Leucine side chains lay among acidic and basic ones on this patch of a Bacillales mRNA interferase, spread over β-strands and neighbouring loops. The problem for an antibody Fv was to cover the greasy parts without stripping water from charges it could not partner. All structures and outcomes below were model predictions, untested by experiment.

Target: MKRGDVYLADLSPVKGSEQGGKRPVVIIQNNTGNKYSPTVIVAAITGKINKAKIPTHVEIDADTYHLDMDSVILLEQIRTIDKKRLLERLTNLSEEKMKEVDNALAISVDLHPLT

Starting Fv: VH: QVQLKQSGPGLVQPSQSLSITCTVSGFSVNSGRAHWVRQSPGKGLEWLGVIRGKRRKTYNTPFTSRLSINKDNSKSQVFFKMNSLQSNDTAIYYCARKSPFDYGVLAYWGQGTLVTVSA VL: DILLTQSPVILSVSPGERVSFSCRASQSKPYRGHWYQQRTNGSPRLLIKYDDYLDDGIPSRFSGSGSGTDFTLSINSVESEDIADYYCQQHQSNLLTFGAGTKLELK

Binder residues carry H: or L: for the heavy or light chain, numbered sequentially along each; unprefixed residues belong to the target. The starting design, the first incumbent, could not be placed reliably on the target.

Trial 1 was L:R32F in CDR-L1, where the arginine had no assignable partner. The change was predicted to be unfavorable for binding. Trading a charge for an aromatic ring left the placement uncertain, so no contact could explain the loss.

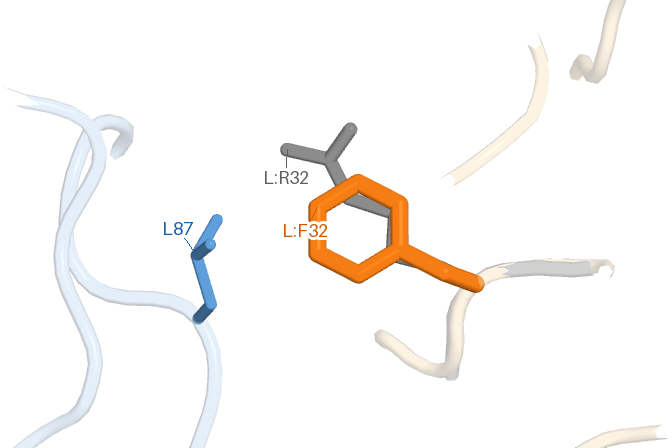
L:R32F near target L87, with the old binder overlaid on the new pose, the old side chain gray, the new orange and target residues blue. The close-ups each come from a single predicted structure, whose polar contacts are dashed; some don't hold up in repeat predictions, and the text doesn't count them.

Trial 2 combined H:D102N + L:Y53I, in CDR-H3 and CDR-L2, again without known contacts. Compared with the incumbent, the pair produced looser predicted binding. It removed a negative charge and a phenol ring, but the complex stayed unresolved and neither change could be singled out.

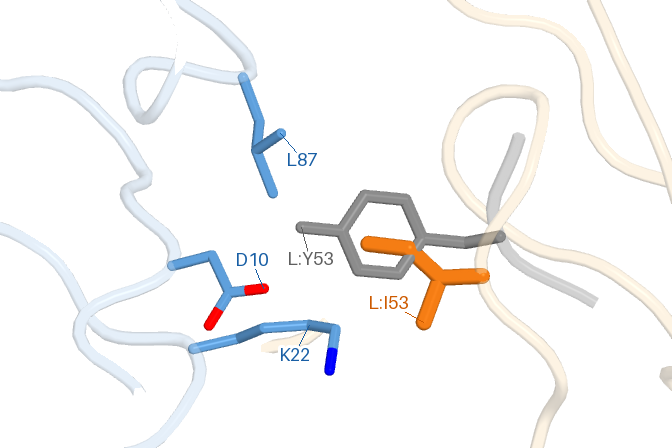
L:Y53I with target D10, K22 and L87.

Trial 3 made H:P100I + H:Y103H, at two CDR-H3 residues whose partners were undefined. The computed call: binding was down. Replacing proline could loosen the loop, and histidine offered a smaller ring, but there was no dependable geometry to test either idea against.

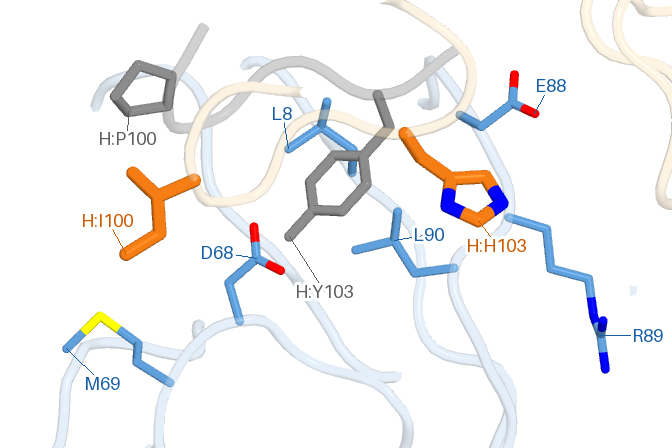
H:P100I + H:Y103H with target L8, D68, M69, E88, R89 and L90.

Trial 4 tried H:R33K + H:Y103H, with neither the CDR-H1 arginine nor the tyrosine yet located on the target. This was unfavorable for modelled binding, and docking remained ambiguous. Two setbacks now shared H:Y103H, which cast suspicion on it without isolating it. The starting design stayed the incumbent.

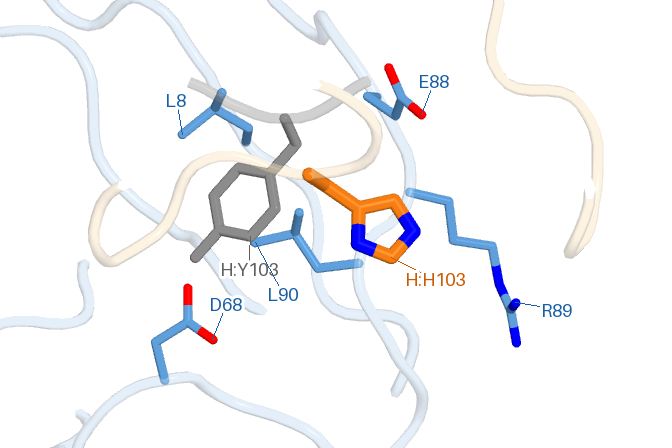
H:Y103H with target L8, D68, E88, R89 and L90.

Trial 5 was H:R52Y in CDR-H2, another arginine without an identifiable contact. It produced tighter predicted binding than the incumbent and was carried forward. A credible pose emerged, with the tyrosine brushing H66. An aromatic ring may have suited that histidine better than a flexible cation, though so light a touch hardly explained the whole effect.

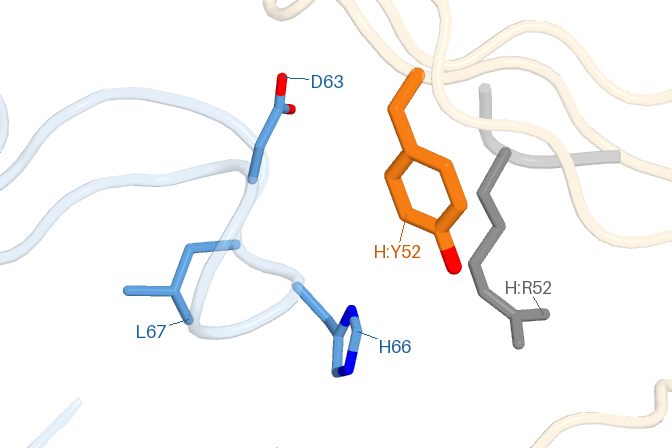
H:R52Y with target D63, H66 and L67.

Trial 6 brought H:D102M + H:G104S. The aspartate had only grazed L8, K22 and D68, and the glycine had just reached E88. The predicted call: binding was sharply up, and both changes were kept. The methionine lay against K22, while the serine hydrogen-bonded to E88 through both backbone and side chain. H:F101 gained contact with P24 and L67, plus a backbone hydrogen bond to D68. The H:R33 salt bridge to D68 and the H:Y103 contact with L8 disappeared, as did a like-charge approach of L:K49 to K22. Removing an acid near D68 and giving E88 a hydroxyl partner plausibly helped seat the loop, but the credit could not be divided.

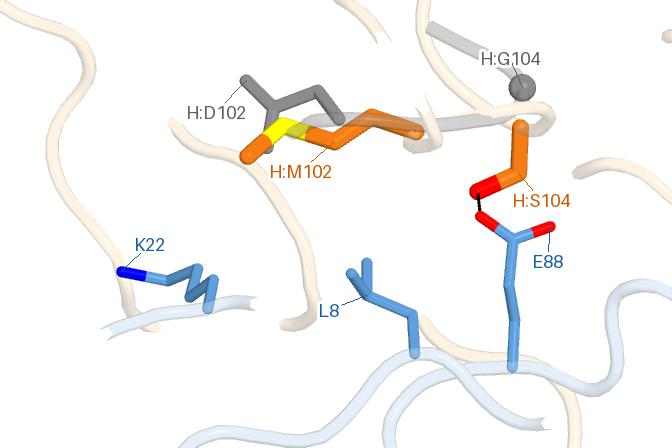
H:D102M + H:G104S with target L8, K22 and E88.

Trial 7 made H:F101I + H:Y103F. The phenylalanine had rested against P24, L67, M69 and L90, its backbone bonded to D68. The tyrosine had touched D68 and L90, hydrogen-bonded to the H66 backbone, and used its own backbone to bind E88. The pair was predicted to be strongly unfavorable for binding and was dropped. Both of the binder's backbone bonds survived, but the isoleucine otherwise reached only L8, and the new phenylalanine kept L90 while losing H66 and D68. The loss of a broad ring at one position and a hydroxyl at the other probably both mattered.

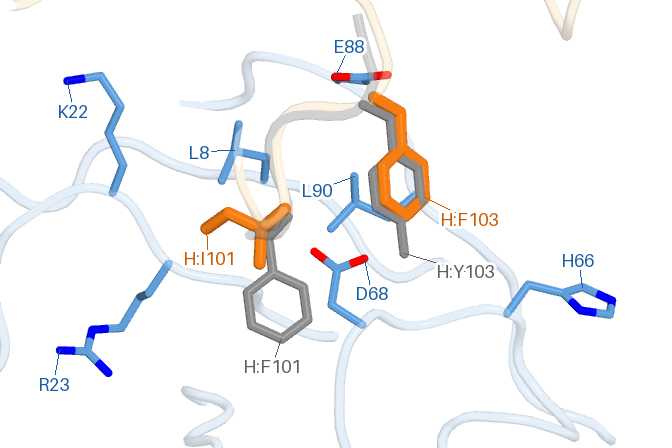
H:F101I + H:Y103F with target L8, K22, R23, H66, D68, E88 and L90.

Trial 8 changed only that tyrosine, which spanned H66, D68, E88 and L90, with H:Y103K. Against the incumbent it produced looser computed binding and was discarded. The lysine retained the backbone bond to E88, lay along E88 and L90, and hydrogen-bonded to the L90 backbone. It no longer reached H66 or D68, however, and H:K54 lost its hold on D63. Despite the nearby acids, bridging loop and strand seemed to be worth more here than a positive charge.

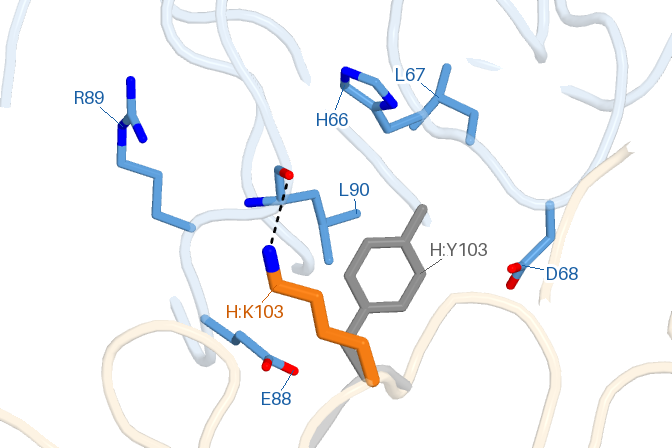
H:Y103K with target H66, L67, D68, E88, R89 and L90.

Trial 9 was L:Y53E, at a tyrosine that hydrogen-bonded to D10 and leaned on D10, K22 and L87. The modelled call: binding was far down, and the change was rejected. The complex lost its well-defined arrangement altogether. Glutamate might have paired with K22, but it likely faced repulsion from D10 and could not replace the ring's cover of L87.

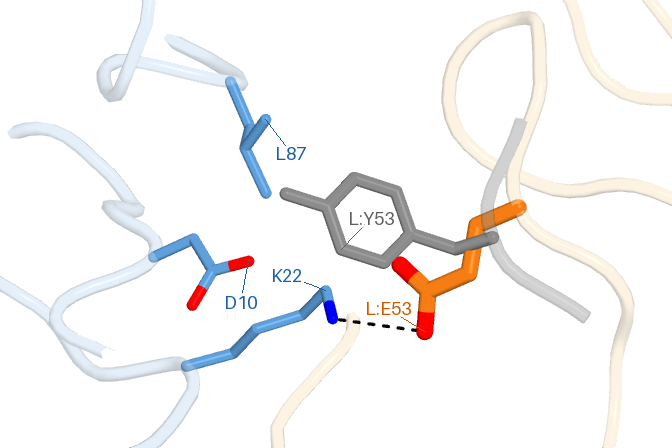
L:Y53E with target D10, K22 and L87.

Trial 10 combined H:F101W + L:Y31E. The phenylalanine still met P24, L67, M69 and L90, while the CDR-L1 tyrosine had no persistent target contact. The pair was favorable for predicted binding and became the incumbent. Tryptophan kept P24, L67, M69 and the backbone bond to D68, and exchanged contact with L90 for packing against D68. H:K54 lost its backbone bond to D63. The glutamate found no lasting partner, so the larger ring was the likelier cause, although it was never tested alone.

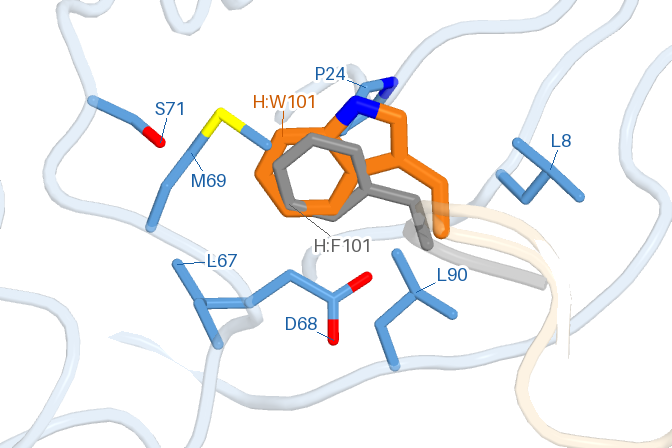
H:F101W with target L8, P24, L67, D68, M69, S71 and L90.

Trial 11 tried H:P100I + L:R32H. The proline had skimmed D68; the arginine had hydrogen-bonded to the backbones of K84 and L86 and lain against L87. The pair produced predicted binding equivalent to the incumbent's and was not adopted. Isoleucine contacted D68 and M69, while histidine stayed against L87 and bonded to that residue's backbone instead. Added packing may have offset the shorter polar reach, or both changes may have mattered little.

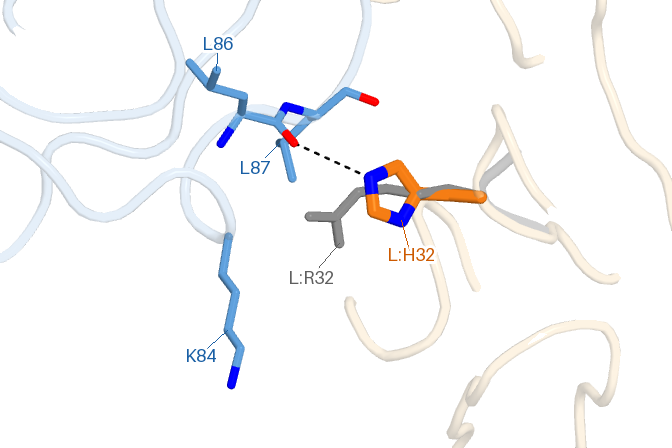
L:R32H with target K84, L86 and L87.

Trial 12 made H:P100L + L:H91K, where the proline was at the fringe of D68 and the CDR-L3 histidine at the fringe of E88. The computed call: binding was up, and both were carried forward. Leucine settled against D68, and lysine formed a salt bridge with E88. H:R33 also gained a hydrogen bond to the H66 backbone, and H:Y103 one to D68. Fuller packing, charge pairing or a small adjustment of CDR-H3 could each have contributed.

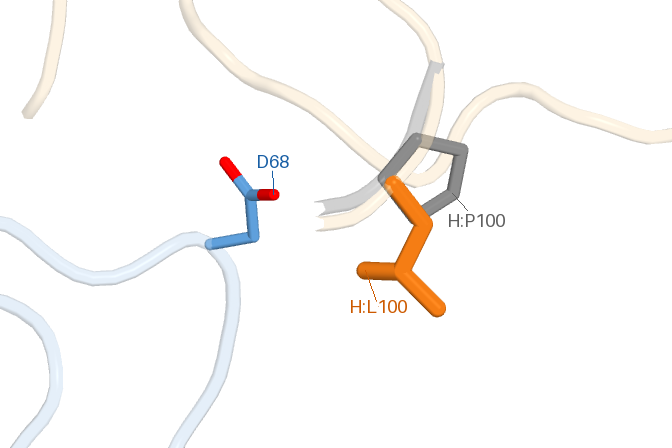
H:P100L with target D68.

Trial 13 was H:S104E + L:Y53V, replacing the serine bonded to E88 and the tyrosine lying across D10, K22 and L87. It was predicted to be unfavorable for binding and was set aside. The glutamate kept the backbone bond but put its negative charge beside E88, and the L:K91 salt bridge vanished. Valine touched only K22. Repulsion and lost coverage were both plausible causes, and the trial could not separate them.

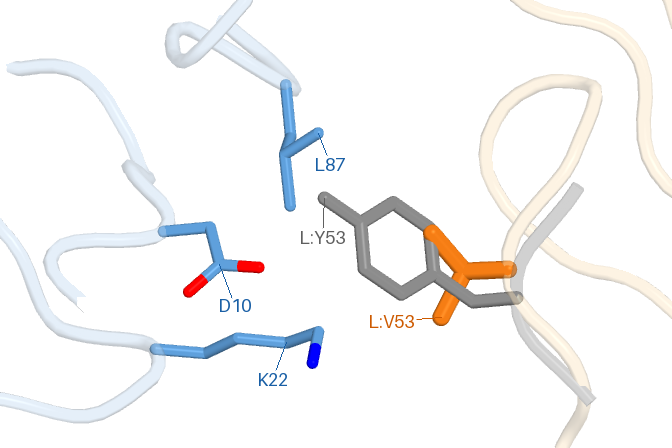
L:Y53V with target D10, K22 and L87.

Trial 14 tested H:L100R + L:K91R, at the leucine against D68 and the lysine paired with E88. Modelled binding was equivalent to that of the incumbent, which stayed. Neither arginine formed a salt bridge: H:R100 lay against M69, and L:R91 hydrogen-bonded to the R89 backbone. Both positions appeared able to trade one contact for another at little net cost.

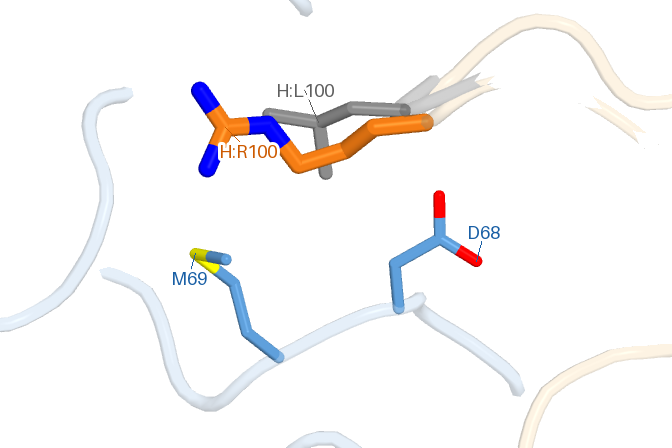
H:L100R with target D68 and M69.

Trial 15 altered the E88-paired lysine alone, with L:K91N. The predicted call: binding was flat, and the lysine was retained. Asparagine made no stable target contact, so the salt bridge seemed dispensable, perhaps because H:S104 and L:Y50 already supplied E88 with hydrogen bonds. That weakened charge pairing as the explanation for trial 12.

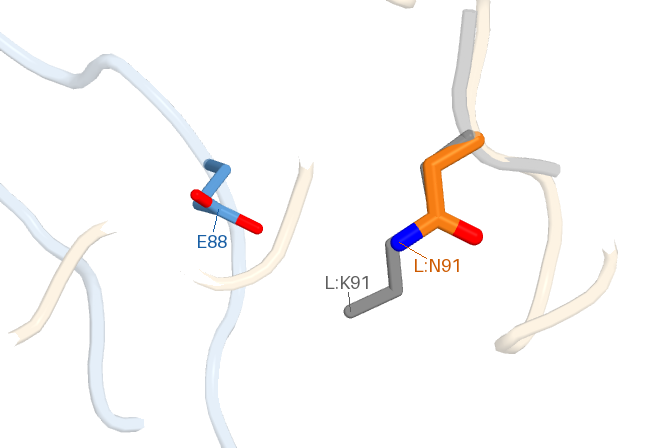
L:K91N with target E88.

The best design came from trial 12 and carried H:R52Y + H:P100L + H:F101W + H:D102M + H:G104S + L:Y31E + L:H91K. Its interface was confidently modelled, and its predicted binding far surpassed that of the start.

Final Fv: VH: QVQLKQSGPGLVQPSQSLSITCTVSGFSVNSGRAHWVRQSPGKGLEWLGVIYGKRRKTYNTPFTSRLSINKDNSKSQVFFKMNSLQSNDTAIYYCARKSLWMYSVLAYWGQGTLVTVSA VL: DILLTQSPVILSVSPGERVSFSCRASQSKPERGHWYQQRTNGSPRLLIKYDDYLDDGIPSRFSGSGSGTDFTLSINSVESEDIADYYCQQKQSNLLTFGAGTKLELK

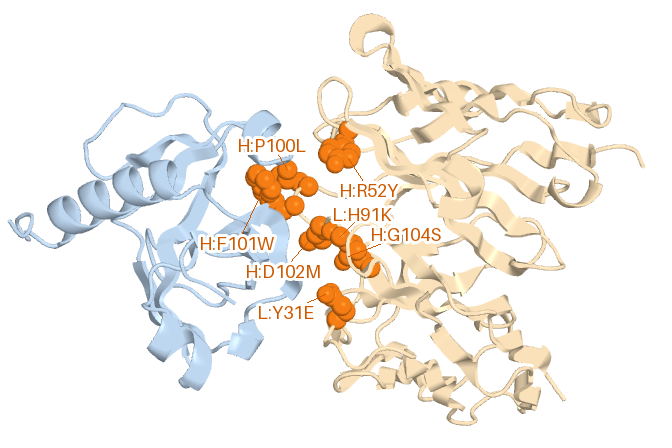
The final complex, with the target pale blue, the binder pale orange and side chains that differ from the start as orange spheres.

The predictions favored a binder centred on CDR-H3, with backbone hydrogen bonds to D68 and E88. They favored a large aromatic at H:101 over P24, L67 and M69, and tyrosine at H:103 linking the H66–D68 loop to L90. Methionine at H:102 against K22 and a small hydroxyl at H:104 beside E88 were favored as a pair. On the flanks, the preference was for tyrosine at H:52 against H66 and at L:53 across D10, K22 and L87.

Supporting contacts came from H:R33 and H:R56 at H66, H:K98 at D68, L:Y50 at L8, L87 and E88, and L:R32 along the K84–L87 stretch. H:100 and L:91 appeared tolerant of several side chains. The predictions argued against placing carboxylates next to D10 or E88, against giving up the rings at H:101, H:103 and L:53, and against assuming that a positive charge near an acid would improve binding.